# Side-chain requirements of a minibinder against a Methylobacterium DUF6894 protein

The target was a DUF6894 domain-containing protein from Methylobacterium.

Target sequence: MPRYFFDVHDGGPEFDDTGTELAGPDESYAKARSLLPDIAREEIPRNGDHRTFTVLVKDENGQPVYSATLTYAGIRLQR

Starting binder sequence: GITFVATREDITIEEAARSASGEVLAAELELTADDDPDGAPVRIEVFLLSDDPISDDVLDEFWDFVKEVALNPDVTPVRVN

Folding the sequences together gives this model.
Amino acid sequence: MPRYFFDVHDGGPEFDDTGTELAGPDESYAKARSLLPDIAREEIPRNGDHRTFTVLVKDENGQPVYSATLTYAGIRLQR
Amino acid sequence: GITFVATREDITIEEAARSASGEVLAAELELTADDDPDGAPVRIEVFLLSDDPISDDVLDEFWDFVKEVALNPDVTPVRVN
Repeated sequence: MPRYFFDVHDGGPEFDDTGTELAGPDESYAKARSLLPDIAREEIPRNGDHRTFTVLVKDENGQPVYSATLTYAGIRLQR
Repeated sequence: GITFVATREDITIEEAARSASGEVLAAELELTADDDPDGAPVRIEVFLLSDDPISDDVLDEFWDFVKEVALNPDVTPVRVN
């Protein structure tokens, strides 16, 4: 099965040195998309105001094949 | 009340806040399109609108909703309570 690498960018790259074997590109797109809220849930403190995460998918040759970005912002309205 | 909204329309967090009486959280997804990886990305705004302070459980539900939207990027505007 092809292996895909999921680098995370949050101010600077965190390279995926392990990779994940997936059936093909569609599965790699889905994994990249699902990683964003999982990362946000763990990394954004409950009172965090603004964060941006990008997942970059690369194939075994290091070729970028997909990217997905999440930007979080919160506004508290005092009433 | 609690409302989750996903939309491809260009709605700012400030515009969404006009509909809320408490707190507004926003997650903007920018996804490479499945059928054209070299094409323009799909941008989806996902909002949590709350009349009350947001609990840990509601925040977990919000991230689950964001995951569902990310995995099904062809969504139309959806409100969930």

All structures and outcomes were computed predictions, not laboratory measurements.

## The loop after the binder's second strand

The first variant, D34→F, was a better predicted binder than the starting design. In this binder loop, aspartate had formed a salt bridge with target R33. Phenylalanine instead lay against target L56, P64, V65, Y66 and S67, and its backbone hydrogen-bonded to V65. Burying the ring and extending the backbone pairing probably outweighed the lost salt bridge. This variant became the reference, the best design so far, on which subsequent mutations were made.

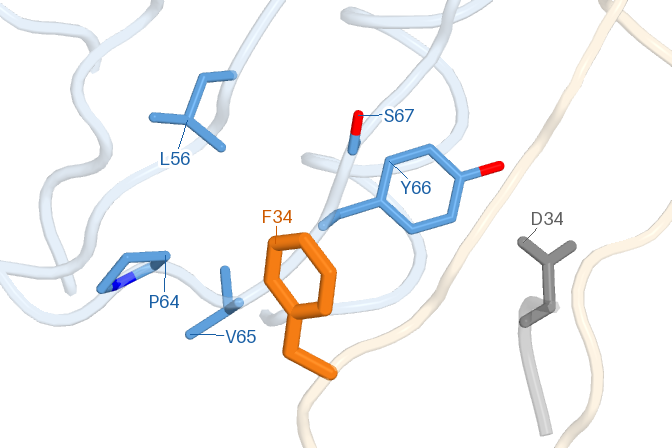
D34→F beside target L56, P64, V65, Y66 and S67, with the old binder laid onto the new pose (old side chain gray, new orange, target blue). Each close-up shows one of several predicted models, with close polar atoms joined by dashes; a bond that most other predictions lack is treated as absent in the text.

## The second helix and the neighbouring strand

With W63→M, the modelled interaction got weaker. From the binder's second helix, tryptophan had reached P37, A40, R41 and I44 along the target's helical side, as well as Y72 on its strand. Methionine lost P37 and Y72, and binder D60 lost its salt bridge to target R41. A slender chain apparently could not fill the space the broad ring had occupied.

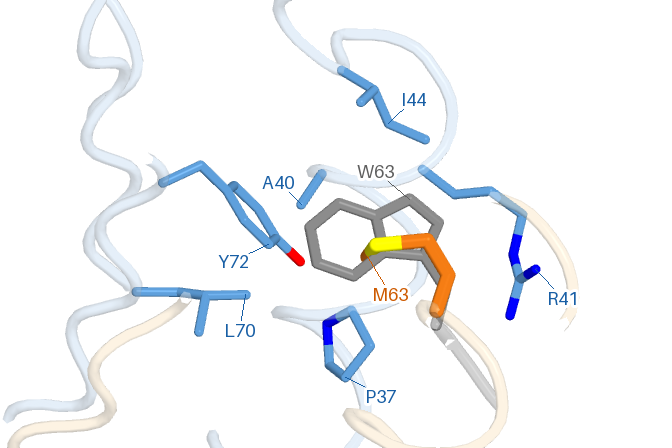
W63→M among target P37, A40, R41, I44, L70 and Y72.

Combining A17→E with W63→S also gave a poorer predicted binder. Glutamate, in the binder's first helix, gained a salt bridge with target R76, where alanine had made no steady contact. Serine kept only target R41 of tryptophan's partners. That loss plausibly dominated, although neither mutation was tested alone.

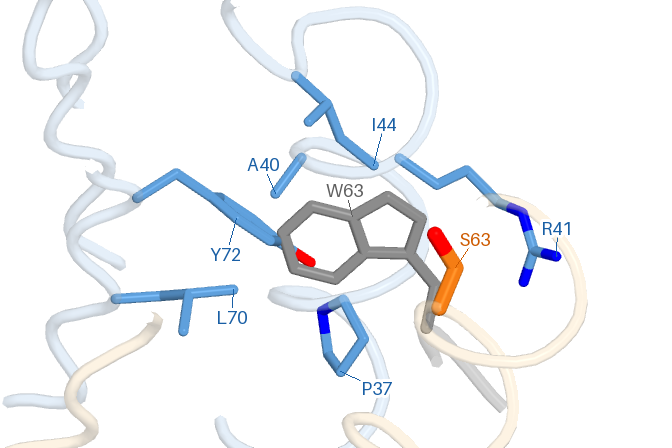
W63→S with target P37, A40, R41, I44, L70 and Y72.

V66→W left predicted binding about the same and was not retained. On the second helix, valine had touched target P37, and tryptophan added L36 and L70. Binder L29 meanwhile lost its contact with target L70, so the larger side chain may have redistributed packing more than improved it.

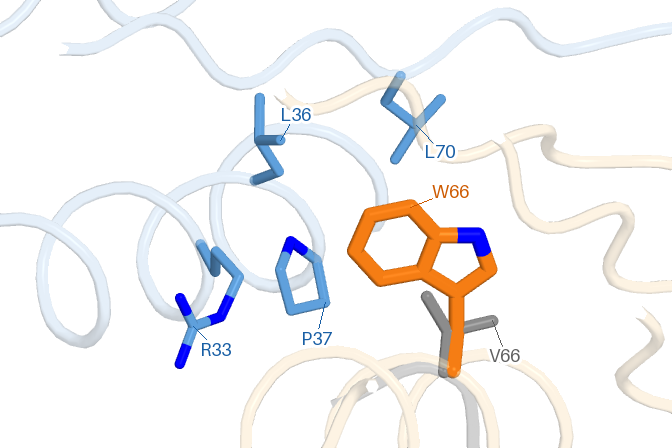
V66→W near target R33, L36, P37 and L70.

The modelled interaction weakened when D35→G accompanied W63→L. Glycine removed a hydrogen bond from the binder loop to target Y29, while leucine reached only target A40 and R41. The effects were not separated, but leucine, like methionine, suggested that hydrophobicity alone was insufficient at position 63.

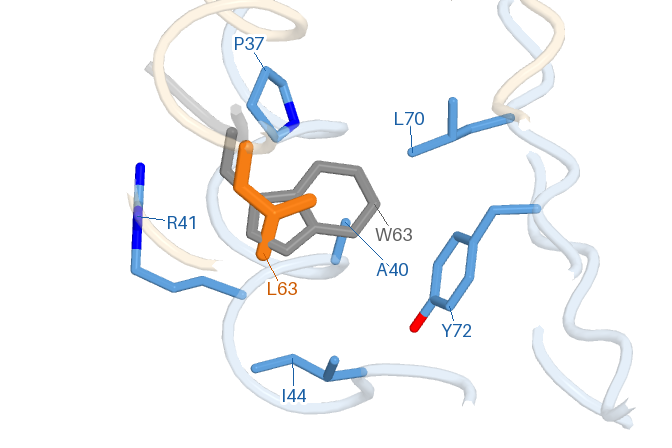
W63→L among target P37, A40, R41, I44, L70 and Y72.

L31→G made no appreciable difference to predicted binding, and the reference stood. This leucine in the binder's second strand had rested on target R33 and A68, whereas glycine only grazed the target strand. New contacts from binder V42 to target R33, and from binder K67 to target S34 and D38, may have compensated.

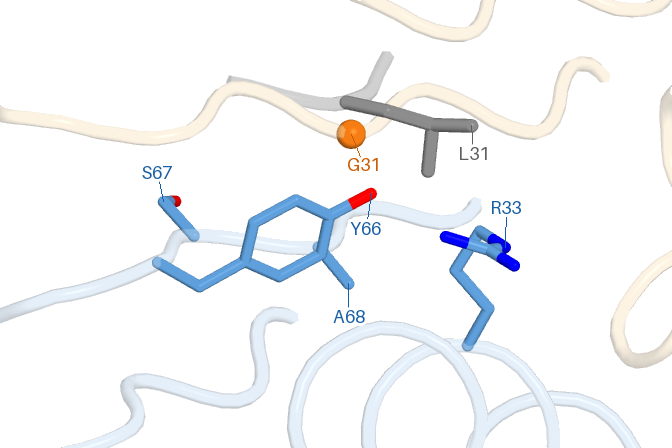
L31→G beside target R33, Y66, S67 and A68.

The variant carrying D64→W and A70→W was a far poorer predicted binder. On the second helix, position 64 exchanged a salt bridge with target R41 for a glancing contact. Position 70 shifted its packing from target R33 to L36, P37 and L70, and binder A27 and L29 both lost target L70. The missing charge, crowding by the new ring, or both could have been responsible.

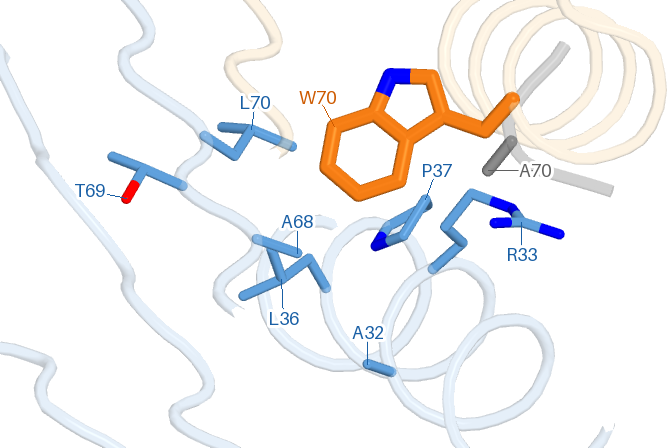
A70→W amid target residues including R33, L36, P37 and L70.

V24→Y together with W63→D weakened the modelled interaction. On the binder strand, tyrosine lay against target G74 and I75, which valine had scarcely reached. Aspartate formed a salt bridge with target R41 and a hydrogen bond with Y72, but gave up P37, A40 and I44. The new contacts apparently did not replace tryptophan's nonpolar coverage.

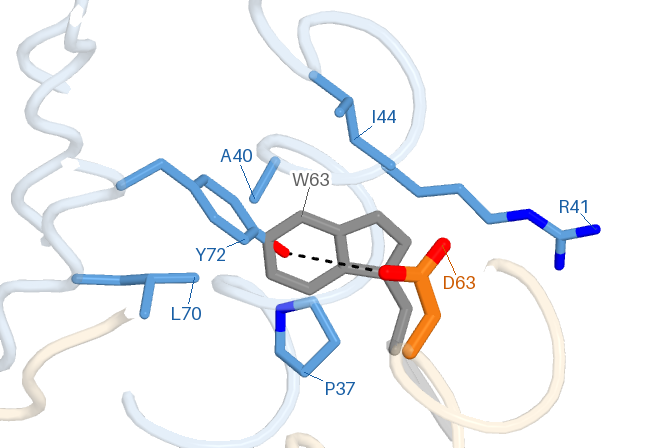
W63→D with target P37, A40, R41, I44, L70 and Y72.

## The paired strand and surrounding positions

Predicted binding was about unchanged by A26→P with F34→V, and neither was kept. Proline has no amide hydrogen, and the backbone bond from position 26 to target A73 disappeared. The binder adopted a different pose, with proline against target P64 and valine making no steady contact. The result therefore said little about whether the original pose could tolerate either mutation.

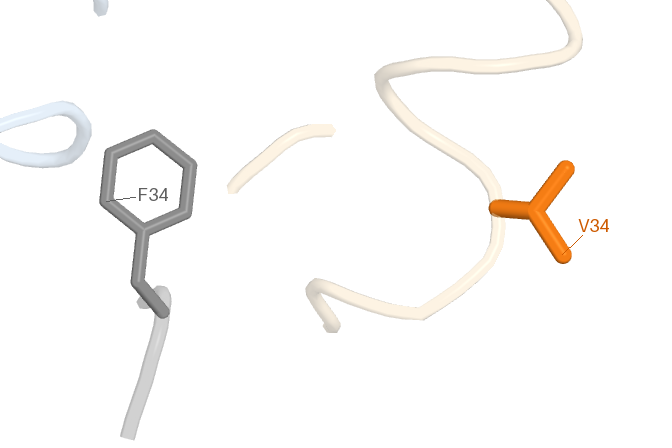
F34→V, with the old binder laid onto the new pose and no target residue near enough to draw.

P73→D produced a poorer predicted binder. Proline, in the loop after the second helix, had leaned on target R33. Aspartate made no steady contact, despite a charge complementary to arginine. Proline's packing, and perhaps its restraint of the loop, seemed more useful here.

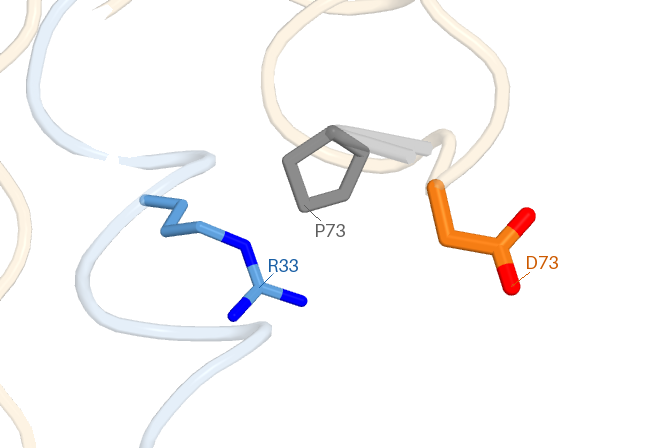
P73→D near target R33.

Pairing E28→T with W63→M made the modelled interaction weaker. Threonine preserved the binder strand's backbone bond to target T71, while methionine touched target A40, R41 and Y72 but missed P37 and I44. Since W63→M alone had been unfavourable, it was the likelier cause.

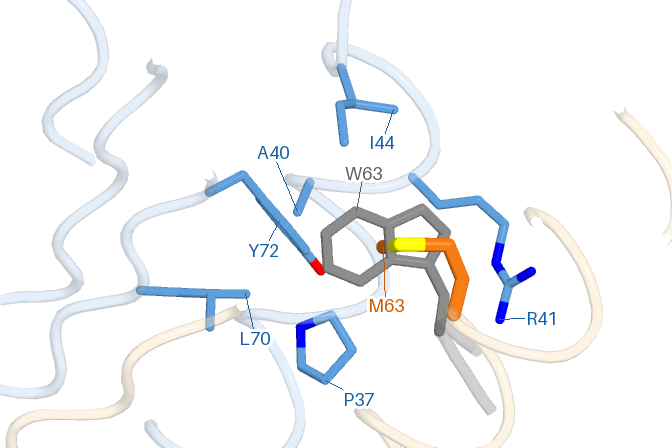
W63→M, in the variant with E28→T, among target P37, A40, R41, I44, L70 and Y72.

The modelled interaction also got weaker with A27→G. Alanine's methyl group had sat against target L70, whereas glycine only brushed T71 and Y72. Binder I13 also lost target A73. Both the missing methyl and glycine's flexibility could have loosened this stretch of paired strand.

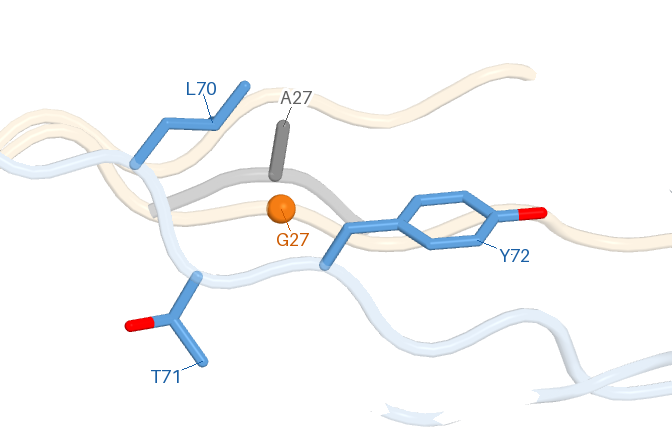
A27→G beside target L70, T71 and Y72.

A33→V was neither a better nor a poorer predicted binder, and was not carried forward. At the end of the binder strand, both residues contacted target Y29 and Y66. The added bulk found no new partner, while binder F34 lost target Y66 and binder D35 lost its hydrogen bond to target Y29.

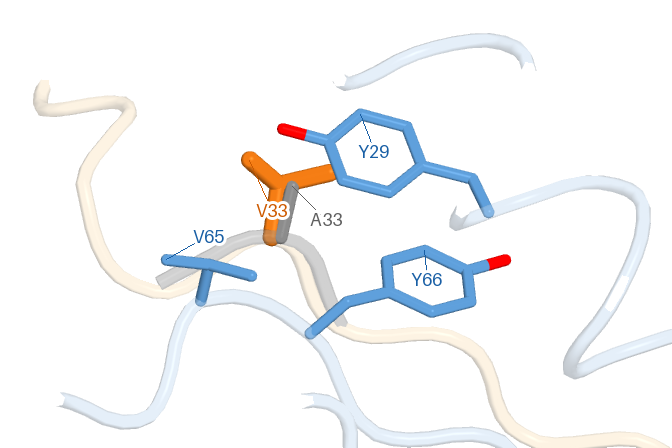
A33→V with target Y29, V65 and Y66.

## The two helices and the strand between them

With D60→H and A70→Q, the modelled interaction became much weaker. Histidine lost both the salt bridge and the backbone hydrogen bond that aspartate had made with target R41, and binder W63 lost target P37. Glutamine retained alanine's contacts with target R33. The contacts pointed towards position 60, although a cost of enlarging position 70 could not be excluded.

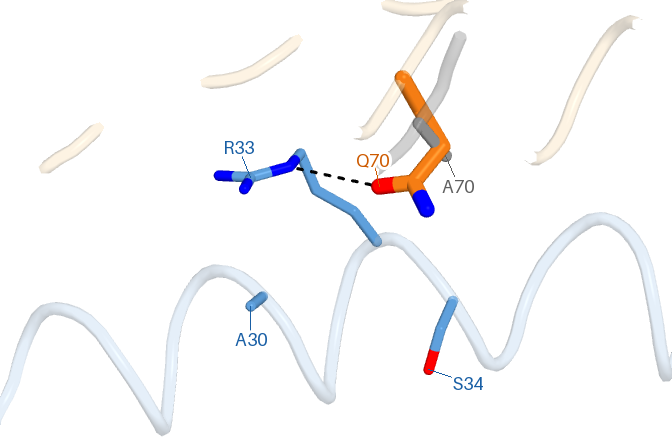
A70→Q near target A30, R33 and S34.

S19→Y with E28→T gave a better predicted binder, which became the new reference. Neither serine nor tyrosine at position 19, in the first helix, steadily touched the target, and position 28 kept its backbone bond to target T71. The mutated residues' own contacts thus did not explain the gain. A new salt bridge from binder E23 to target R46 may have helped, as may threonine's preference for strands, but neither mutation could be credited alone.

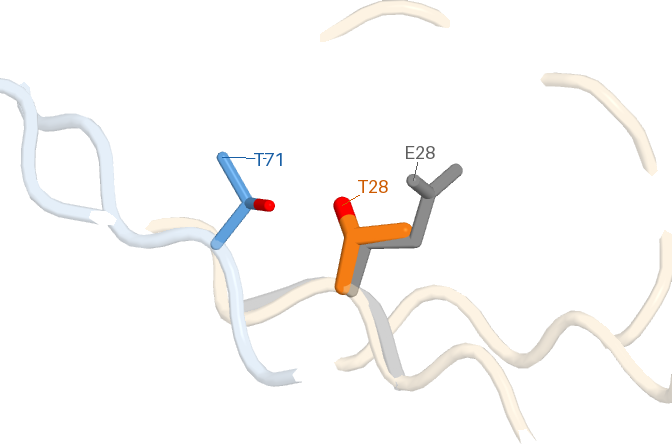
E28→T beside target T71.

Against this reference, A27→K with V66→E was a far poorer predicted binder. Lysine kept alanine's contact with target L70 and added Y72, while glutamate lost valine's packing against target P37. Binder L25 also lost target Y72. Both mutations put charges into a largely nonpolar region, where shedding water was probably costly.

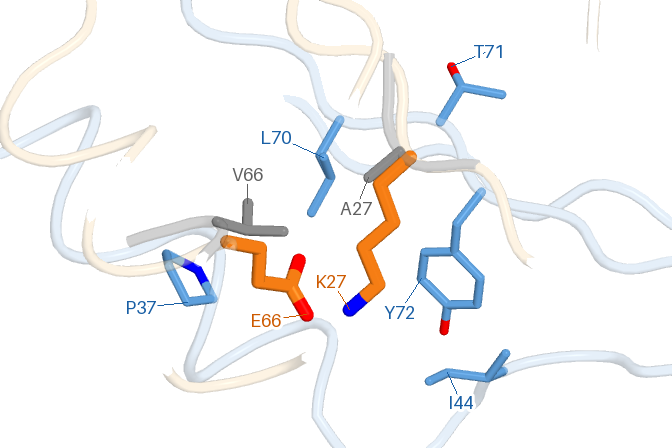
A27→K and V66→E among target P37, I44, L70, T71 and Y72.

I13→Q combined with L29→V greatly weakened the modelled interaction. Isoleucine in the first helix had covered target A73, G74 and I75, of which glutamine kept only I75. On the strand, valine scarcely reached leucine's partner, target L70, and the salt bridge from binder E23 to target R46 also vanished. Reduced hydrophobic packing was a plausible cause, though its division between the two sites was unresolved.

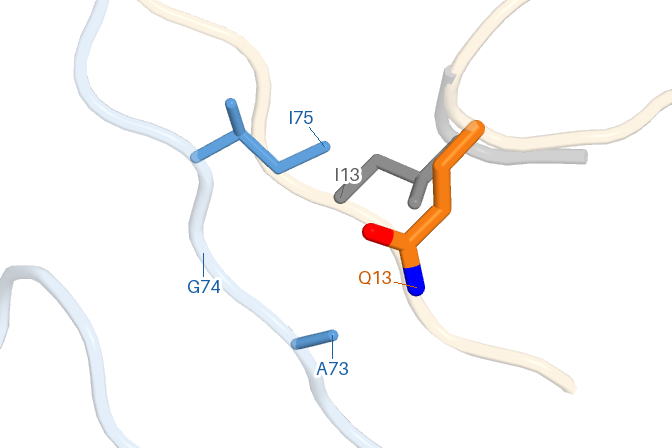
I13→Q beside target A73, G74 and I75.

## The interface as a whole

The best design carried S19→Y, E28→T and D34→F, and was a far better predicted binder than the start.

Final binder sequence: GITFVATREDITIEEAARYASGEVLAATLELTAFDDPDGAPVRIEVFLLSDDPISDDVLDEFWDFVKEVALNPDVTPVRVN

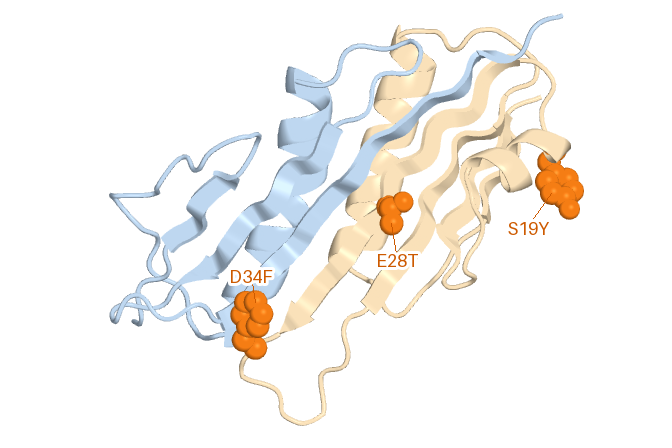
The final complex, with the target pale blue, the binder pale orange and side chains differing from the start as orange spheres.

The predictions favoured a binder strand paired through its backbone with the target strand from S67 to L77, with phenylalanine at binder position 34 extending the pairing to target V65. Nonpolar binder residues I13, A27 and L29 covered the target strand, and binder P73 rested on target R33. Tyrosine at 19 and threonine at 28 were favoured as a pair.

On the second helix, the predictions favoured tryptophan at 63, spanning the target's helix and strand, with aspartates at 60 and 64 facing target R41, a nonpolar residue at 66 and alanine at 70. They argued against smaller residues at 63, glycine at 27 and aspartate at 73. Evidence from paired mutations alone also discouraged charges at 27 and 66, polar or shorter side chains at 13 and 29, and removing either aspartate while enlarging 70. Extra bulk at 33 or 66 was tolerated, as was glycine at 31, but none brought a predicted gain.